# Reading an antibody interface, one mutation at a time

The starting design is an antibody Fv, made of a VH and a VL chain, modelled against an AgmX/PglI C-terminal domain-containing protein from Nannocystis sp. Every structure and outcome here is a computational prediction, not a measurement.

Target sequence: MTIKKPWLLSVIIAVCAGTAHAGDGTGTIDKDKIREVVRAHIVEIRECYNATLASDPEAQGRVVIDFTIGPQGTVTQAAVGSSDMGEVAAPTCMRDAIQGWVFPAPSGGSVKVSYPFLLEPG

Starting design: VH: QVQLKESGPGLVAPSQSLSITCTVSGFSLTSSRVHWVRQPPGKGLEWLGVISKNGGKMYNSALMSRVSISKDNSKSQVFLKMKSLQTDDTAMYYCARSPSSPGSPPYAMDYWGQGTSVTVSS VL: QAVVTQESALTTSPGETVTLTCRSSTGDDMRDYSVNWVQEKPDHLFTGLIGGTSIRLPGVPARFSGSLIGDKAALTITGAQTEDEAIYFCALISSDPLVFGGGTKLTVL

In silico complex, binder last:
């Protein structure tokens, strides 16, 4: 059986100034560092999408994951911020993967991130 | 105590299909990924694909039309199927574990099987 | 398809520090990859050493370390030992999900 490959997985970094919050609200991290970690782990996001594609080959959508990078660089909290996938398995899988990621430690406390993923074929 | 062991047919005629079974022990297929990798004689490694803890799959794009990976969690077995074999598919075939626990590096293949030899010849 | 480039062979002596390198032929930013290192000893004995570019896997001796140096990933063996004579493969993990390098044969004399 050949699994359809998600030919295009577009990643848009959105660290919203209005929703980004660190420690006491003051932690900072270079957003290029966030992008680097996400790109290095993108295979985990593709695994989540591929599992959904096995049961729904036409699945596609945008998923936003909200997570907090703690002072030591570990993810202390992750949640599905929004999803238009029409099902919960892929967004839940993505949230759980991100919960295990490690980032460079932010300066001055924690950082809140909203990170959008565009999941589409090819 | 973690072990993986490949079992395959040894000799296969050209144009036939290959089936190899990877039997694992010391860990659960519901908590880890299993990869398939091959090494042609006197050459380097070629990654064939992976199956995730939740059944999501990815394949080497050069081979994805011919390669299928599946598993049976209750039997602790992972299966590689490959169709339309030719002589250049002659290789040692390996399965390898990569952990899926939080904090694990993506696709780090910590434990490998001993490999099984497959020769494609008339 | 991306080509991953490693030195074909390196020679060192016991006690010396040696660095093996790995890069993408397309010049991609190595910071966008997760880089693995795998050791092959005689009779097809494969063992993982490094994942996530710099994370030593459990049970791997402390003399092995992974890093980025310029546009390359690097495996450094600090104080090489005779049992470190082996072939070392890197793998780049990205959107093409995983591609191995050609391997570096390390000789320890």
């Amino acid at each position: 059986m050949t699994i359809k490959k998600p030919w295009l997985l577009s990643v848009i970094i959105a660290v919203c100034a209005g929703t980004a919050h660190a420690g006491d609200g003051t932690g900072t991290i270079d957003k290029d560092k966030i992008r680097e970690v996400v790109r290095a782990h993108i295979v985990e996001i593709r695994e989540c999408y591929n599992a959904t594609l096995a049961s729904d080959p036409e699945a596609q959508g945008r998923v936003v994951i909200d997570f907090t990078i703690g002072p030591q660089g570990t993810v202390t909290q992750a949640a599905v911020g929004s999803s238009d996938m029409g099902e919960v398995a892929a967004p839940t899988c993505m949230r759980d993967a991100i919960q295990g990621w490690v980032f460079p430690a932010p300066s001055g406390g924690s950082v809140k991130v909203s990170y959008p993923f565009l999941l589409e074929p090819g | 105590q973690v072990q993986l062991k490949e079992s395959g047919p040894g000799l296969v005629a050209p144009s036939q299909s290959l089936s190899i079974t990877c039997t694992v022990s010391g860990f659960s297929l519901t908590s880890s990924r299993v990869h398939w990798v091959r090494q042609p004689p006197g050459k380097g490694l070629e990654w064939l694909g992976v199956i995730s803890k939740n059944g999501g799959k990815m394949y080497n794009s050069a081979l994805m039309s011919r390669v299928s990976i599946s598993k049976d969690n209750s039997k602790s077995q992972v299966f590689l199927k490959m169709k339309s074999l030719q002589t250049d598919d002659t290789a040692m075939y390996y399965c390898a574990r990569s952990p899926s626990s939080p904090g694990s590096p993506p696709y780090a293949m910590d434990y490998w099987g001993q490999g099984t030899s497959v020769t494609v010849s008339s | 398809q991306a080509v991953v480039t490693q030195e074909s062979a390196l020679t060192t002596s016991p006690g010396e520090t040696v660095t093996l390198t790995c890069r993408s032929s397309t010049g991609d930013d190595m910071r966008d990859y997760s880089v693995n290192w795998v050791q092959e000893k005689p009779d097809h004995l494969f063992t993982g050493l490094i994942g996530g570019t710099s994370i030593r896997l459990p049970g791997v001796p402390a003399r092995f370390s992974g890093s980025l140096i310029g546009d390359k990933a690097a495996l450094t063996i600090t104080g090489a030992q005779t049992e470190d004579e082996a072939i070392y493969f890197c793998a780049l993990i990205s959107s093409d999900p995983l591609v191995f390098g050609g391997g570096t044969k390390l000789t320890v004399l």

Numbering runs sequentially along each chain, with no antibody scheme. Binder residues carry a VH or VL label; unlabelled residues belong to the target.

The Fv sits on a mostly helical surface. VH R33, VH S52 and VH Y107 gather around the target's E47, while VH Y107 and VL I93 rest on V43. VH M58 and VL S95 meet R46, and the VH K57 backbone hydrogen-bonds to N50. In CDR-H3, VH P106 lies against H41, and VH G103 pairs backbone to backbone with G100. In CDR-L1, salt bridges join VL R31 to E36 and VL D32 to R35 and R39.

## Round 1: VH R to F at position 33

With R to F at position 33 of VH, predicted binding suffers badly. The CDR-H1 arginine lies against E47 and forms a salt bridge with it, whereas the mutant cannot be placed reliably on the target. Phenylalanine offers bulk but nothing to pair with a carboxylate, which probably explains the loss. The starting design remains the current lead.

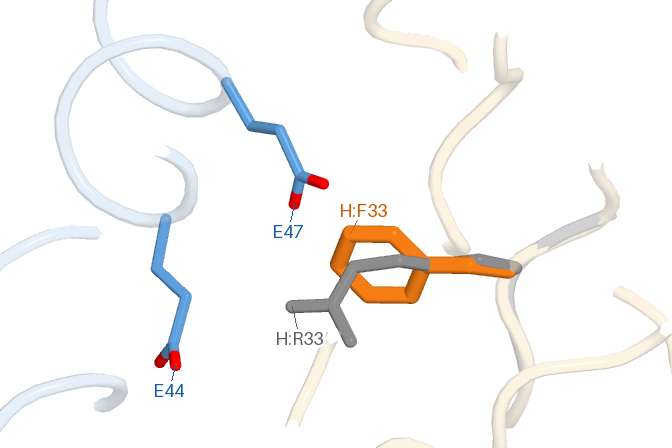
VH R to F at position 33, overlaid on the earlier pose, with the old side chain gray, the new one orange and target E44 and E47 blue. Each close-up shows one of several predicted models, with close polar atoms joined by dashes; the text goes by what most predictions agree on, which may be fewer bonds.

## Round 2: VH K to Y at position 57

The model estimates that K to Y at position 57 of VH diminishes binding. This CDR-H2 lysine hydrogen-bonds to N50 through its backbone, and with tyrosine the binding orientation becomes uncertain. Tyrosine has the same backbone atoms, so the contact alone does not explain the result. Lysine stays.

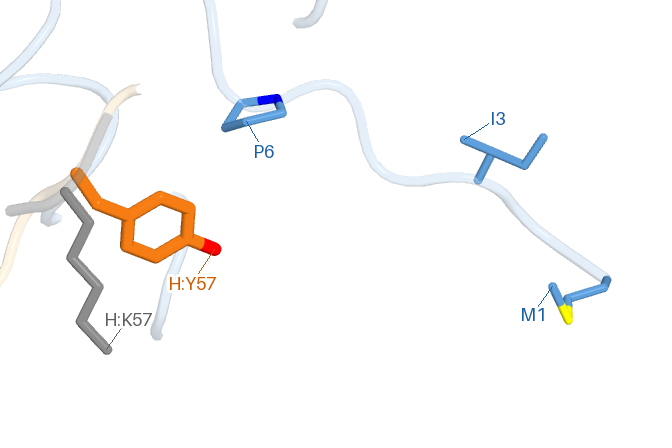
VH K to Y at position 57, with target M1, I3 and P6.

## Round 3: VL R to K at position 31

Mutate R to K at position 31 of VL, and predicted affinity rises sharply over the current lead. Arginine leans on E36 and forms a salt bridge with it, but also brings its positive charge near K33. Lysine keeps the bridge while shedding both the packing and that close approach. Relief of charge repulsion is the likely benefit, and this variant becomes the current lead.

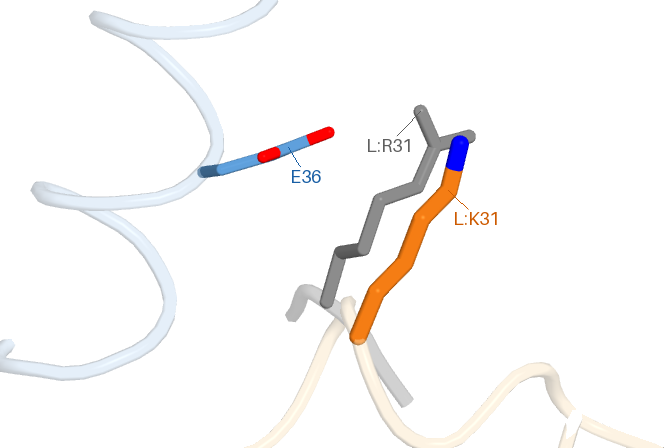
VL R to K at position 31, with target E36.

## Round 4: VH M to L at position 58

Placed in the current lead, M to L at position 58 of VH appears favorable to modelled binding. Methionine, in CDR-H2, touches only R46; leucine nestles against V43, R46 and E47. Its compact, branched shape seems to suit a patch formed by valine and the carbon stems of charged side chains. Leucine is carried forward.

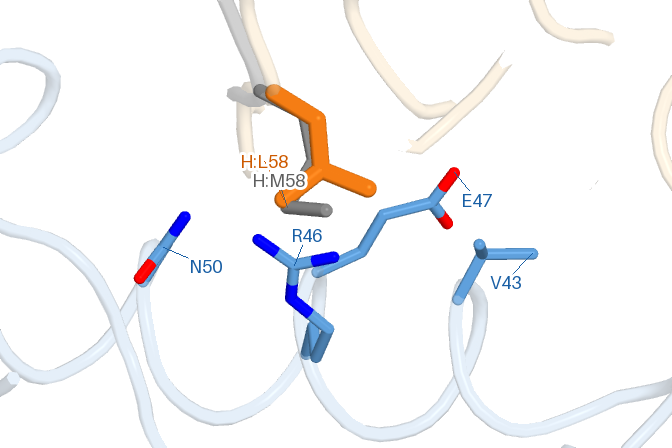
VH M to L at position 58, with target V43, R46, E47 and N50.

## Round 5: VH L to Y at position 58

In the variant with L to Y at position 58 of VH, the computed interaction is greatly weakened. Tyrosine keeps leucine's partners and adds N50, but the Fv shifts. VH P106 now meets V43 and E44, and the VL S94 backbone bonds to R46, while VH S52 leaves E47 and VH K57 loses its bond to N50. The ring may be too large for the original fit, so new contacts need not mean a better interface. Leucine stays.

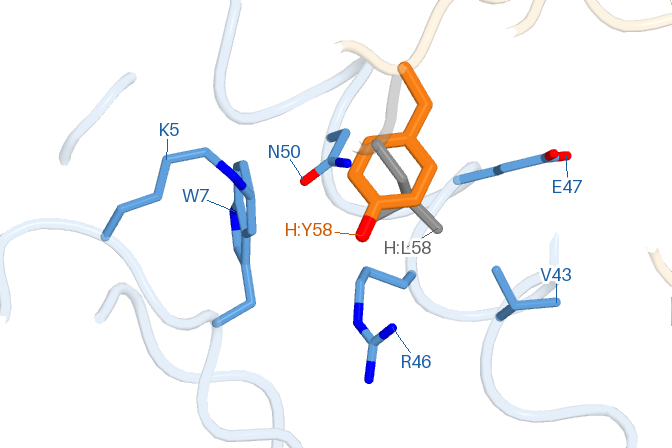
VH L to Y at position 58, with target residues including V43, R46, E47 and N50.

## Round 6: VH Y to G at position 107

By the model's reckoning, Y to G at position 107 of VH gives a far weaker binder than the current lead. The CDR-H3 tyrosine covers V43 and E47 and hydrogen-bonds to the latter. With glycine, no dependable complex emerges, plausibly because both packing and bond are gone and the loop is more flexible. Tyrosine is retained.

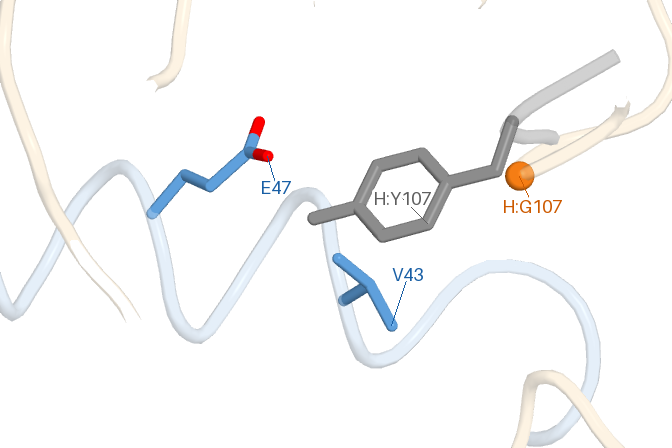
VH Y to G at position 107, with target V43 and E47.

## Round 7: VH L to R at position 58

As for L to R at position 58 of VH, predicted binding suffers heavily. Leucine's fit against V43, R46 and E47 gives way to an uncertain placement of the Fv. Although arginine could in principle pair with E47, it is long and would bring positive charge beside R46, and either feature may be the trouble. The current lead keeps leucine.

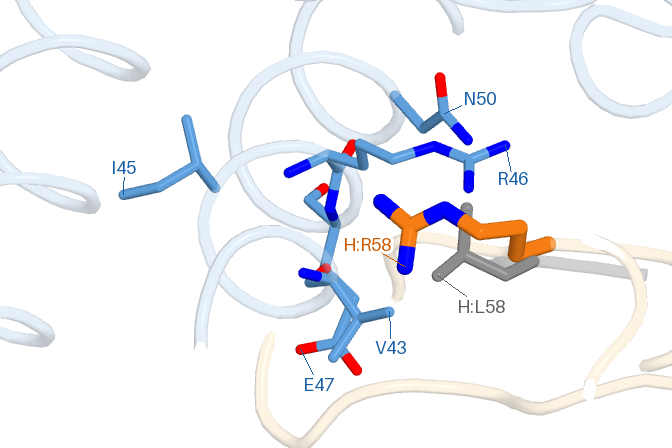
VH L to R at position 58, overlaid on the earlier pose, with target V43, I45, R46, E47 and N50.

## Round 8: VH S to T at position 52

The model estimates that S to T at position 52 of VH greatly diminishes binding. Either residue touches E47 from CDR-H2, but the neighbors respond to the change. VH R33 no longer lies closely against E47, and VH L58 trades V43 for N50. The extra methyl group may crowd a tightly fitted cluster. Serine stays.

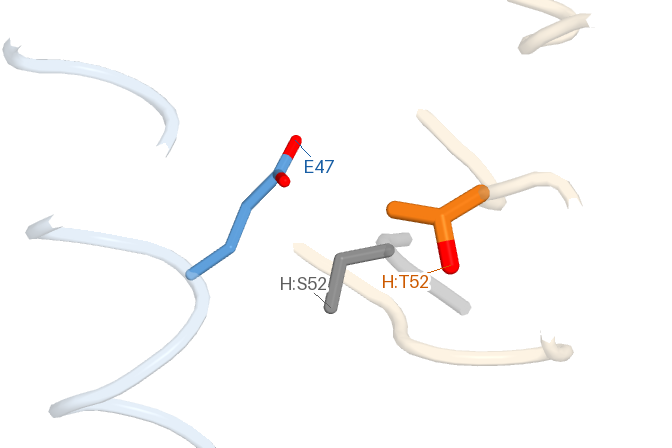
VH S to T at position 52, with target E47.

## Round 9: VH R to S at position 33

Mutate R to S at position 33 of VH, and expected affinity falls far below that of the current lead. Serine only grazes E47, where arginine supplies close packing and a salt bridge. Polarity without reach or charge seems insufficient, and arginine is kept.

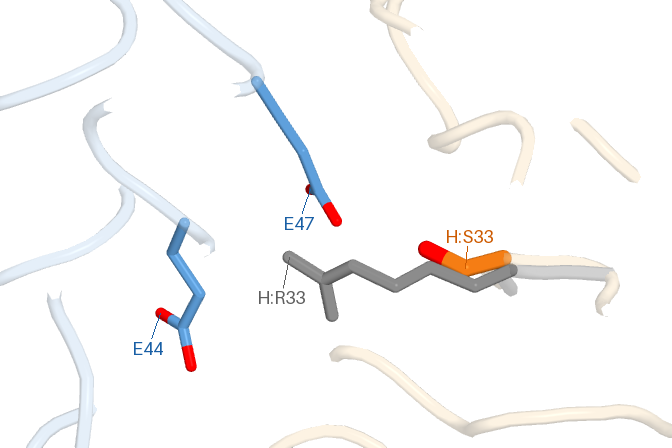
VH R to S at position 33, with target E44 and E47.

## Round 10: VL S to T at position 95

In the current lead, S to T at position 95 of VL looks strongly unfavorable to predicted binding. The backbone hydrogen bond from this CDR-L3 position to R46 survives, and VL S94 gains a similar bond. However, the Fv moves, taking VH S52 off E47 and VH L58 from V43 to N50. Accommodating the branched side chain apparently disturbs the other chain's fit. Serine remains.

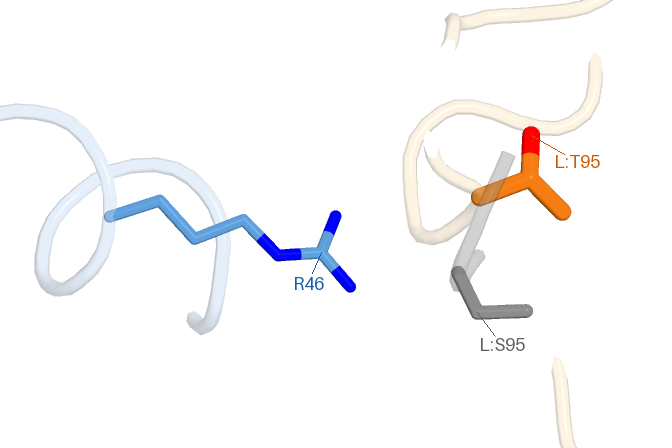
VL S to T at position 95, with target R46.

## Round 11: VH Y to K at position 107

With Y to K at position 107 of VH, the modelled interaction is severely weakened. Tyrosine spans V43 and E47, but the lysine variant finds no convincing orientation. A charge complementary to E47 is seemingly no substitute for a broad ring with a hydrogen-bonding hydroxyl. Tyrosine stays.

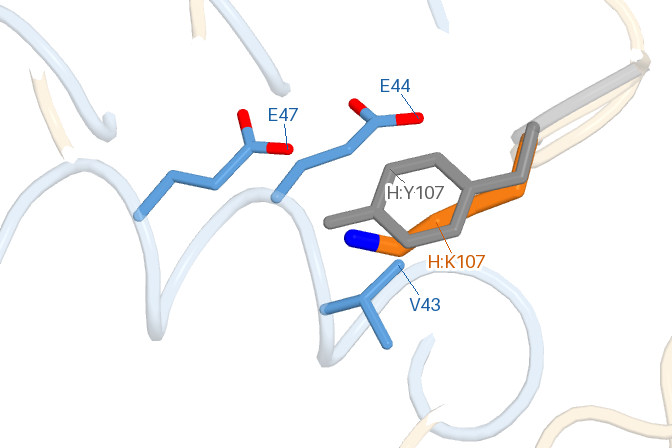
VH Y to K at position 107, overlaid on the earlier pose, with target V43, E44 and E47.

## Round 12: VH R to N at position 33

By the model's account, R to N at position 33 of VH makes a much weaker binder than the current lead. Asparagine cannot reproduce the salt bridge to E47, and the complex is poorly defined. Like phenylalanine and serine, it is neutral and shorter than arginine, suggesting that this position needs charge delivered at a distance. The mutation is dropped.

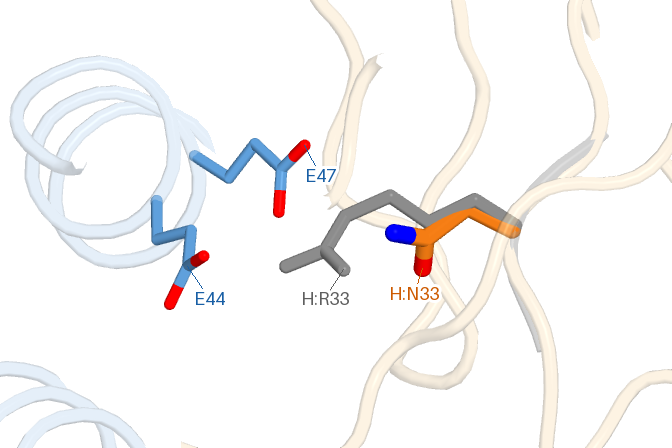
VH R to N at position 33, overlaid on the earlier pose, with target E44 and E47.

## Round 13: VL K to N at position 31

With K to N at position 31 of VL, predicted binding improves. In place of lysine's salt bridge, asparagine rests against E36 and hydrogen-bonds to its backbone. Nearby, VL D32 gains a salt bridge with K33 and VL Y33 settles onto E36 and V37, although VL S34 leaves A40. A short, neutral residue may let CDR-L1 seat better on this patch of mixed charges. This variant becomes the current lead.

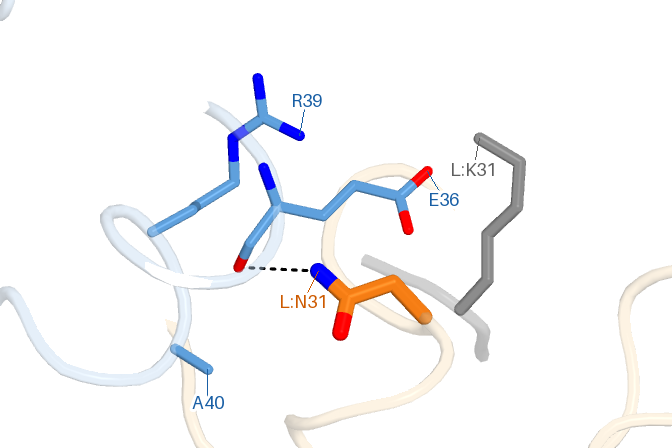
VL K to N at position 31, with target E36, R39 and A40.

## Round 14: VH G to K at position 55

The model estimates that G to K at position 55 of VH leaves binding about the same. Neither residue makes lasting contact with the target from this spot in CDR-H2, which probably explains the tolerance. The current lead keeps glycine.

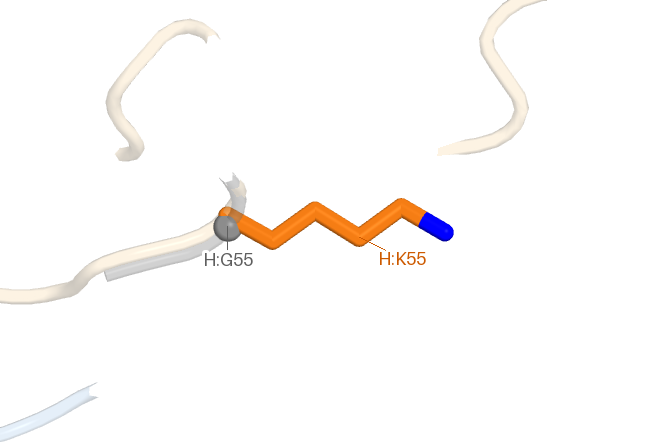
VH G to K at position 55, with no target residue near enough to draw.

## The final design

The best design comes from round 13 and is predicted to bind far better than the start. It carries M to L at position 58 of VH and, by way of lysine, R to N at position 31 of VL.

Final design: VH: QVQLKESGPGLVAPSQSLSITCTVSGFSLTSSRVHWVRQPPGKGLEWLGVISKNGGKLYNSALMSRVSISKDNSKSQVFLKMKSLQTDDTAMYYCARSPSSPGSPPYAMDYWGQGTSVTVSS VL: QAVVTQESALTTSPGETVTLTCRSSTGDDMNDYSVNWVQEKPDHLFTGLIGGTSIRLPGVPARFSGSLIGDKAALTITGAQTEDEAIYFCALISSDPLVFGGGTKLTVL

Its interface is modelled with confidence and preserves the cluster around V43 and E47. VL Y33 also reaches P104, while VL D32 pairs with K33 instead of R35 and R39 and sits near the like-charged E36.

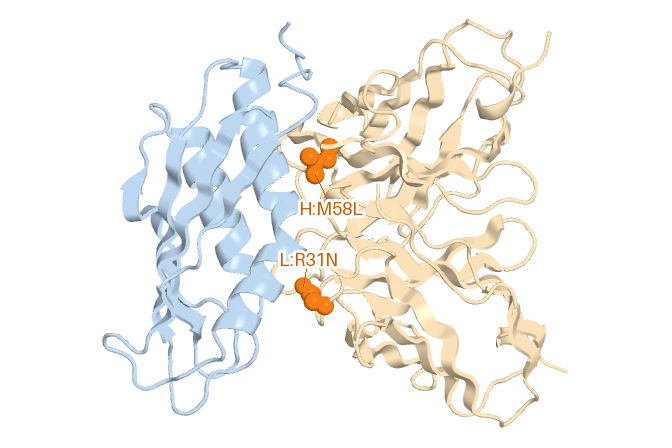
The whole final complex, with the target pale blue, the binder pale orange and side chains that differ from the start as orange spheres.

## What this target wants

The predictions favor a close fit around V43, R46 and E47: a long, positive arginine at VH 33, a tyrosine that both packs and hydrogen-bonds at VH 107, and a compact, hydrophobic leucine at VH 58. They prefer serine to threonine at VH 52 and VL 95 and, for unclear reasons, lysine to tyrosine at VH 57. Near the target's K33 and E36, they favor a short, neutral hydrogen-bonding residue at VL 31, even over a salt bridge.

They argue against removing E47's partners, placing positive charge close to K33 or R46, and adding bulk that disturbs the central cluster, even when that bulk creates new contacts.